# Substitutions in a minibinder against a Flavobacteriales mRNA interferase

The target is an mRNA interferase from Flavobacteriales, or possibly one domain of it.

Target sequence: MKKAEIWNARLGDTKGSEQKGYRPVLIVSGDLLNTYAPVIWVCPLTTKIKDYHGDLILKPNKKNGLKEKSEVLAMHMRSISRDRLVNKIGKISTSKLEELRGSLNEILNMD

Starting minibinder: GKEEIKLEIKVMMAAMQGDMAGIEKYLQQLAKEMGYKELSPEILKKLIKDIFSGKVAVNELAEEVKKLVNQ

In silico complex, binder last:
């Protein structure tokens, strides 16, 4: 499990709109944490595109393994247990991941 | 302007980086921004547990603060 990878994750036990089934998530934590920590930090993906400020919009391609245009929900970032990551779907570029991280930092610097 | 969402982001980014002092600092600032008094050490411990257990996302942090303060 490495940063910028997209995995199917079991989110069915959490409260809110994601009460059931599997959802794609983007791994946003660094590989030191991903290797040694009991939790991994992720952003869930959705096909209901809202284009919220700071979110990545991903078009399906061979590398990311997505079947539909998807939005990475930055404000839904959370930790999850490693055992909730079921199977790897694909990967985005590290430059795309840094774009997401940069957008969050820009929100912090807005007046 | 309202600083609440910025503080939610700061807390969660500090948590992802393992910055425990930052988590506590930004949680106290978030509570103050929401109109609450300084959070007790007991409430801080519960919030940190909720963050690292995956019970709260960035956009859920303010509601969790409200919940624990009002218990």
């Amino acid at each position: 499990m490495k940063k910028a990878e997209i995995w199917n994750a079991r989110l069915g036990d959490t409260k809110g709109s994601e009460q059931k089934g599997y959802r794609p998530v983007l791994i946003v934590s660094g590989d030191l944490l991903n290797t040694y920590a009991p939790v991994i930090w992720v952003c869930p993906l959705t096909t209901k595109i809202k284009d919220y400020h700071g979110d990545l919009i991903l078009k399906p391609n061979k590398k990311n393994g997505l079947k539909e245009k998807s939005e990475v929900l930055a404000m839904h970032m959370r930790s999850i247990s490693r055992d909730r990551l079921v199977n790897k779907i694909g990967k985005i570029s590290t430059s795309k991941l840094e774009e997401l991280r940069g957008s969050l930092n820009e929100i912090l610097n807005m007046d | 302007g309202k600083e609440e969402i910025k503080l939610e982001i700061k807390v969660m980014m500090a948590a992802m980086q393992g910055d425990m002092a930052g988590i506590e600092k930004y949680l106290q600032q978030l509570a103050k921004e929401m109109g609450y008094k300084e959070l007790s050490p007991e409430i801080l411990k519960k919030l940190i547990k909720d963050i690292f257990s995956g019970k709260v996302a960035v956009n859920e942090l303010a509601e969790e603060v409200k919940k624990l303060v009002n218990q």

Every structure and binding outcome here is a computed prediction, and none is an experimental measurement.

## Variant 1: M16Q and V58M

With M16Q and V58M, the binder is predicted to bind far worse, and the starting sequence remains the working design. Binder M16, in helix 1, originally rests against target V28, S29 and W41, while V58, in helix 4, meets target M75 and M77. The variant has no reliable placement on the target. A polar glutamine may suit the largely nonpolar patch poorly, but the two substitutions are not separated here.

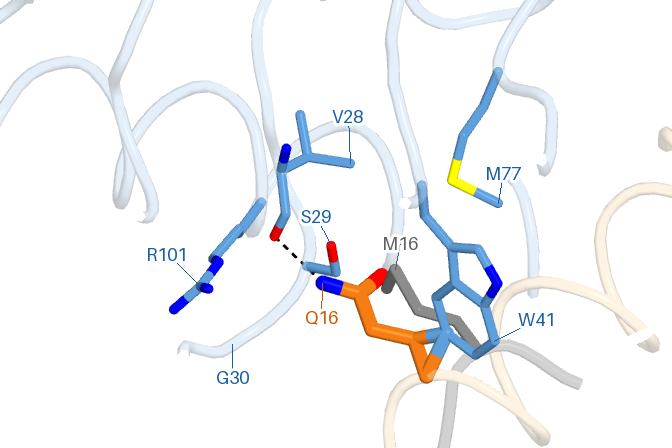
M16Q near target V28, W41 and M77, with the old side chain gray, the new one orange and target residues blue. Each close-up shows one of several predicted models, with close polar atoms joined by dashes; the text follows the consensus of the predictions, so the two can differ.

## Variant 2: V56I and E63K

The pair V56I and E63K is computed to be unfavorable and is dropped. Binder V56, in a loop, only grazes target M77 and R78, and binder E63, in helix 4, has no lasting contact. These sparse contacts do not explain why the bound arrangement becomes uncertain.

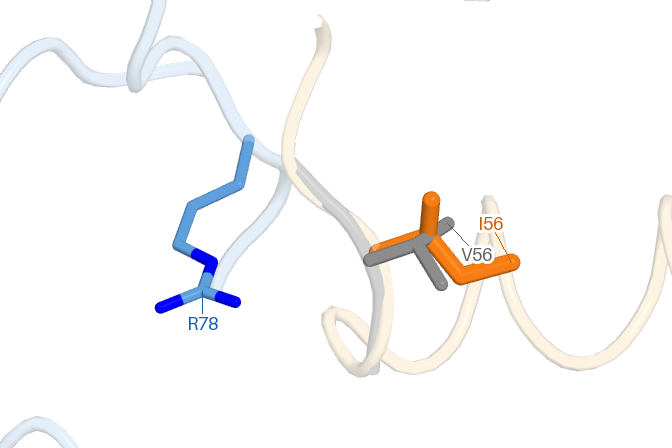
V56I beside target R78.

## Variant 3: I5Y, M16I, F52H and G54E

Combining I5Y, M16I, F52H and G54E sends computed binding sharply down, so none is kept. In the working design, I5 meets target M75, M16 and F52 both lean on target W41, and F52 and G54 make backbone hydrogen bonds to target S79. No dependable complex emerges afterward. Reshaped nonpolar contacts, a more polar ring or the loss of a flexible loop glycine could each contribute.

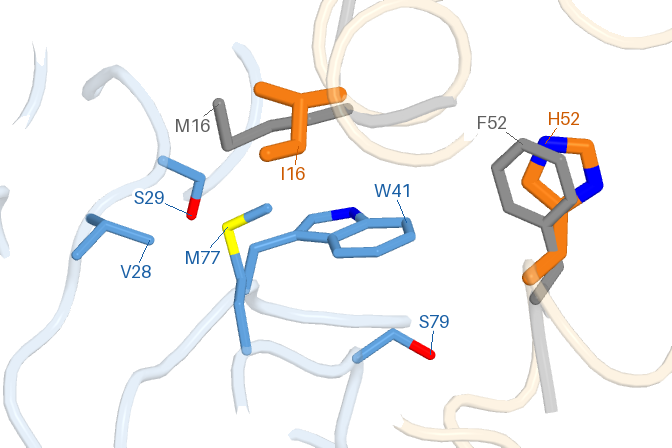
M16I and F52H, overlaid on the earlier design's pose, with target V28, W41 and S79.

## Variant 4: K6T

K6T alone gives a poorer predicted binder and is set aside. Binder K6, in helix 1, lies along target L108 and M110 and hydrogen-bonds to the M110 backbone. With threonine, the binder's position is unresolved. Lysine offers a long hydrocarbon stem with a polar tip, and a short, branched side chain probably cannot fill both roles.

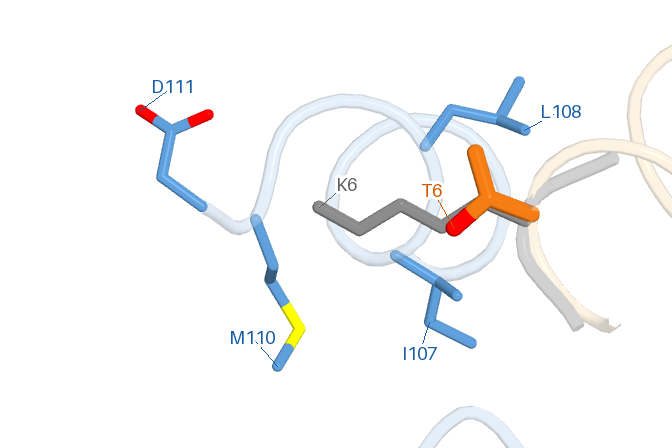
K6T with target I107, L108, M110 and D111.

## Variant 5: S53E and V58M

Computed binding goes up with S53E and V58M, and both enter the working design. Binder position 53, in helix 3, only brushes target S79 before and after. Like valine, M58 contacts target M75 and M77 and keeps a backbone-to-backbone hydrogen bond with M77. Its longer, flexible side chain may fit these methionines more closely, though the glutamate could also matter. The result makes M16Q the likelier cause of the loss in variant 1.

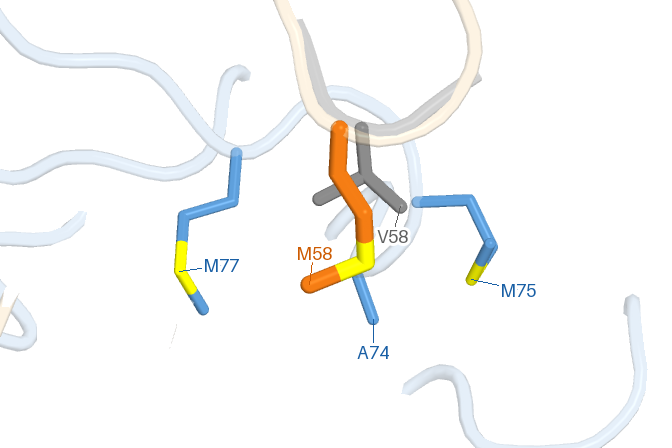
V58M among target A74, M75 and M77.

## Variant 6: E64D

E64D is computed to be favorable and is carried forward. It shortens an acidic side chain in binder helix 4 while keeping the charge. Neither residue touches the target consistently, so the contacts leave the gain unexplained.

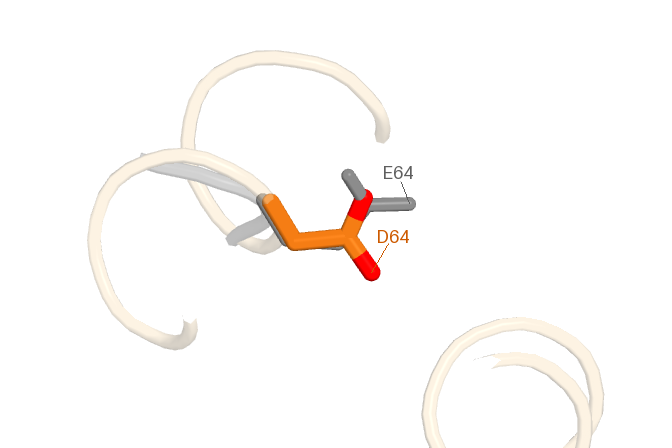
E64D, with no target residue near enough to draw.

## Variant 7: L7Q and E8M

L7Q with E8M makes a better predicted binder, which becomes the working design. In binder helix 1, position 7 has no stable target contact either way. E8 skims target M75, whereas M8 has no regular partner, and binder I9 also loses its contact with M75. Nothing in these changes clearly accounts for the improvement.

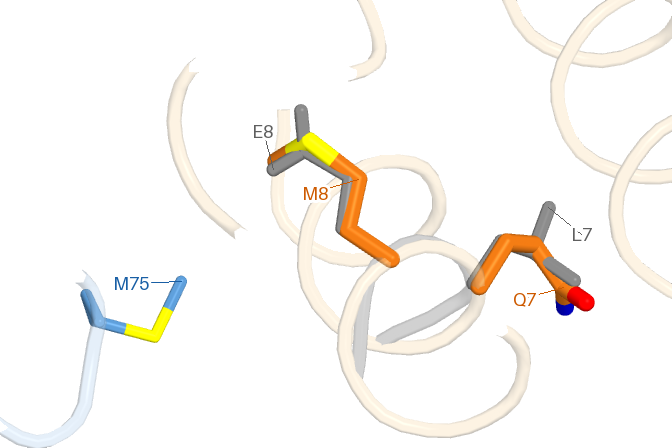
E8M and L7Q with target M75.

## Variant 8: E63D

E63D leaves computed binding about the same and is not adopted. Neither acid at this helix 4 position engages the target steadily, which is consistent with a conservative change having little effect.

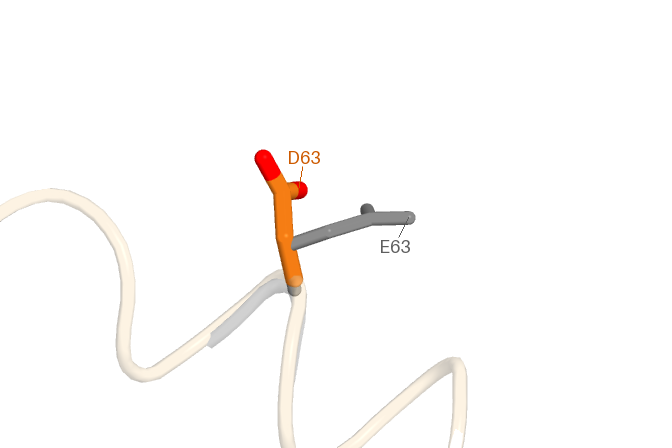
E63D, with no target residue within drawing range.

## Variant 9: Q17N

The Q17N variant is predicted to bind about as well as the working design, which keeps Q17. Neither amide, in binder helix 1, finds a lasting target partner. Binder I9 regains its contact with target M75, without an evident benefit.

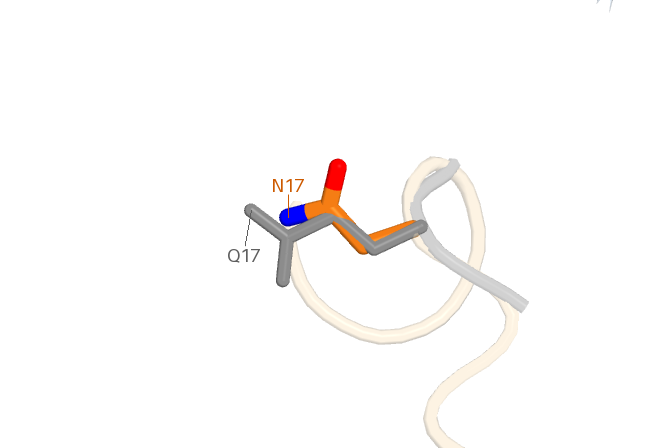
Q17N, with no target residue close enough to show.

## Variant 10: G1S

G1S is computed to be roughly neutral and is left out. The binder's first residue makes no persistent target contact as glycine or serine. Elsewhere, binder N59 adds packing against target H76, to little apparent effect.

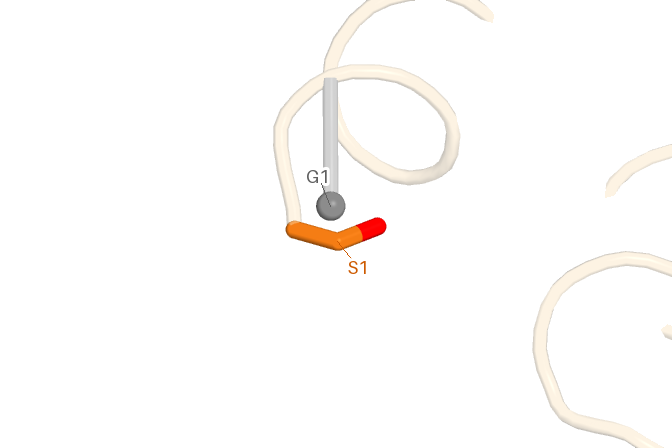
G1S, with no target residue near enough to appear.

## Variant 11: A15I, Q17N, E33A and I43V

Together, A15I, Q17N, E33A and I43V raise computed binding, and all four join the working design. In binder helix 1, A15 touches only target W41, while the larger I15 reaches M77 as well. Binder N17 now hydrogen-bonds to target R101. Positions 33 and 43, in binder helices 2 and 3, still lack steady target contacts.

The surrounding packing also shifts. Binder I9 gains target M75, and binder M12 gains target A74 and M75, while binder M16 and M58 lose target W41 and M75, respectively. Fuller nonpolar packing by I15 is a plausible reason for the gain, especially as Q17N alone changes little, but no variant isolates it.

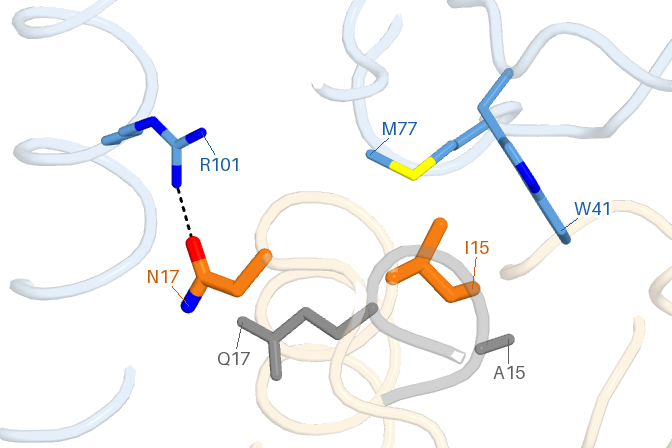
A15I and Q17N with target W41, M77 and R101.

## Variant 12: I15Q and M16Q

I15Q plus M16Q yields a much poorer predicted binder and is discarded. Beforehand, binder I15 covers target W41 and M77, and binder M16 lies against target V28, M77 and R101. Afterward, the binder cannot be placed with confidence. Burying amides without enough hydrogen-bond partners is costly, which could explain both this result and variant 1.

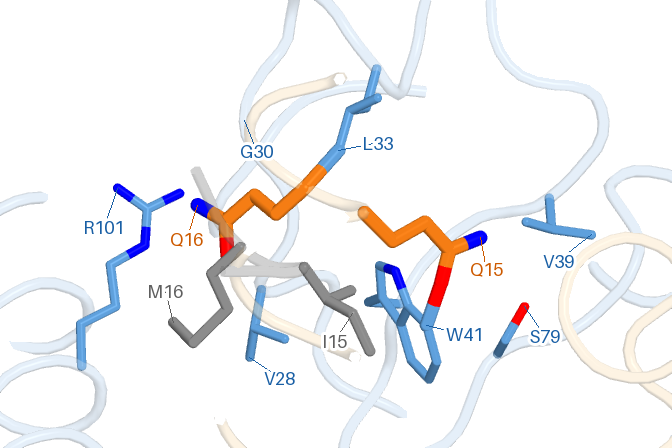
M16Q and I15Q amid target residues including V28, W41 and R101.

## Variant 13: M58A and N59A

The combination of M58A and N59A is computed to be strongly unfavorable, and the working design stands. These helix 4 positions keep their backbone hydrogen bonds to target M77 and M75, respectively, and binder A59 still touches M75. However, position 58 stops packing against target M77, position 59 loses its hydrogen bond to target H76, and binder I9 loses target M75. Backbone pairing thus appears to need support from the side chains, though the share of each is unknown.

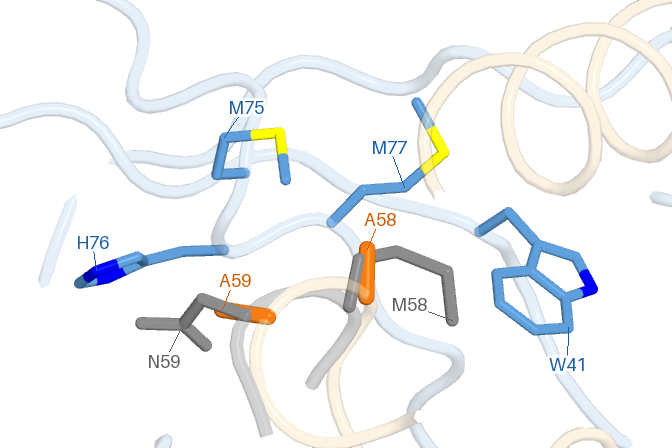
N59A and M58A facing target W41, M75, H76 and M77.

## Variant 14: M58R and E60L

Computed binding falls steeply with M58R and E60L, so neither is retained. Binder M58 meets target M77 through both packing and a backbone hydrogen bond. Binder E60, salt-bridged to target R78 in the starting design, has no regular contact by this stage. The variant's bound position is uncertain. Placing a charged arginine against the target's methionines is the more obvious strain, but E60L may contribute.

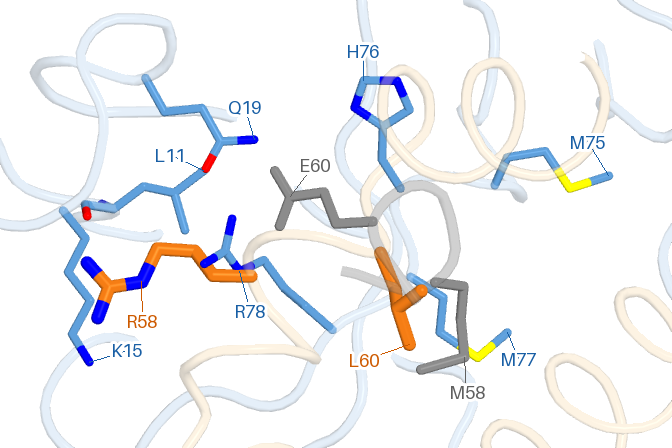
M58R and E60L, superimposed on the earlier design's pose, near target M75, H76, M77 and R78.

## Variant 15: K10I

With K10I alone, the design is predicted to bind far worse, and lysine stays. Binder K10, in helix 1, rests on target L108, and the variant gives no trustworthy complex. Isoleucine might seem a natural partner for leucine, but it is shorter and stiffer than lysine. Reach, flexibility or charge may matter more here than added hydrophobicity.

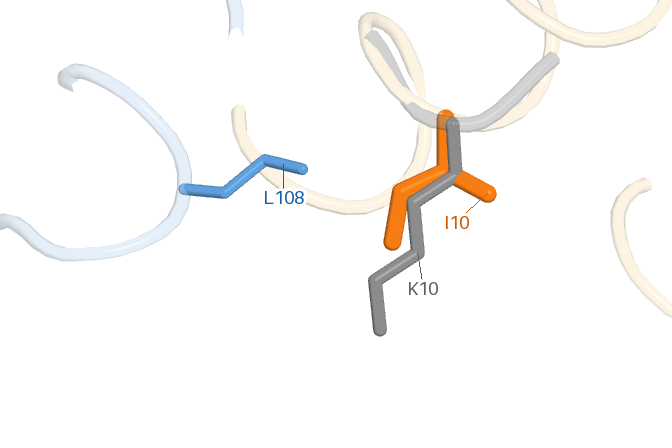
K10I, laid onto the earlier design's pose, beside target L108.

## Variant 16: M13I and K55E

M13I and K55E leave computed binding essentially unchanged and are not taken up. In helix 1, binder M13 lightly touches target R101, N105 and L108, whereas I13 settles against target L104 and N105. Binder loop residue K55 only grazes target K15 and R78. E55 instead meets target I80, hydrogen-bonds to the target S81 backbone and forms a salt bridge with target R84.

Among other shifts, binder I51 moves its backbone hydrogen bond from target S79 to W41, and binder K2 and M12 lose packing against target D111 and A74, respectively. The gains and losses may cancel.

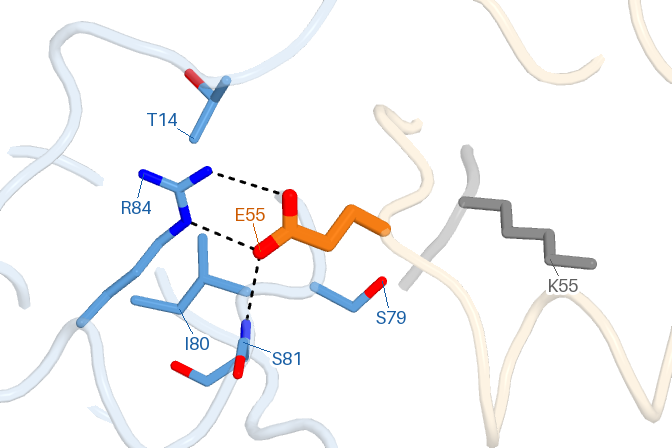
K55E, with the old binder laid onto the new pose, near target I80, S81 and R84.

## The final design

The best design overall is variant 11, which is predicted to bind far better than the start and has a confidently modelled interface. It carries L7Q, E8M, A15I, Q17N, E33A, I43V, S53E, V58M and E64D.

Final sequence: GKEEIKQMIKVMMAIMNGDMAGIEKYLQQLAKAMGYKELSPEVLKKLIKDIFEGKVAMNELAEDVKKLVNQ

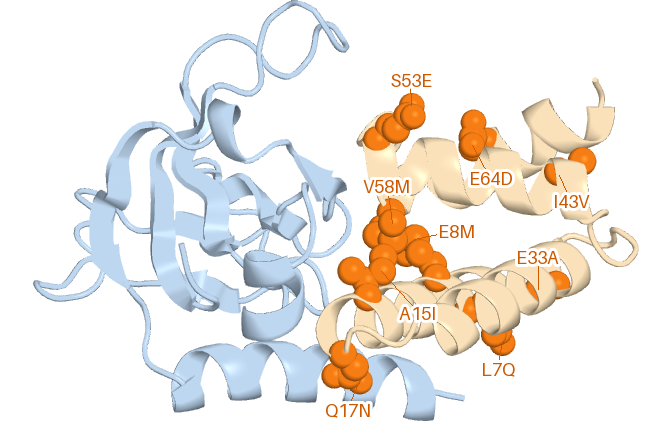
The whole final complex, with the target pale blue, the binder pale orange and side chains that differ from the start as orange spheres.

## What this target wants from a binder

The predictions favor a nonpolar face on binder helix 1. In the final design, M8, I9, M12, I15 and M16 together cover target V28, W41, M75, M77, L104, I107 and L108. Sizeable hydrophobic side chains appear to suit binder positions 15 and 16. Lysine is favored at binder positions 6 and 10, against target L108, where single substitutions to threonine and isoleucine, respectively, lower computed binding.

Binder I51 and F52 add nonpolar cover for target W41 and, with G54, make backbone hydrogen bonds to target S79, although their individual needs are not isolated. Binder positions 58 and 59 pair with the backbone of target M77 and M75. The predictions favor a substantial nonpolar side chain at 58 alongside an asparagine at 59 that reaches target H76.

The patterns to avoid, each seen only in combined substitutions, are glutamine at binder positions 15 and 16, arginine at 58, and trimming 58 and 59 to alanine. Extra contacts, even a salt bridge, need not improve predicted binding, while some favorable changes, such as E64D, make no steady contact at all.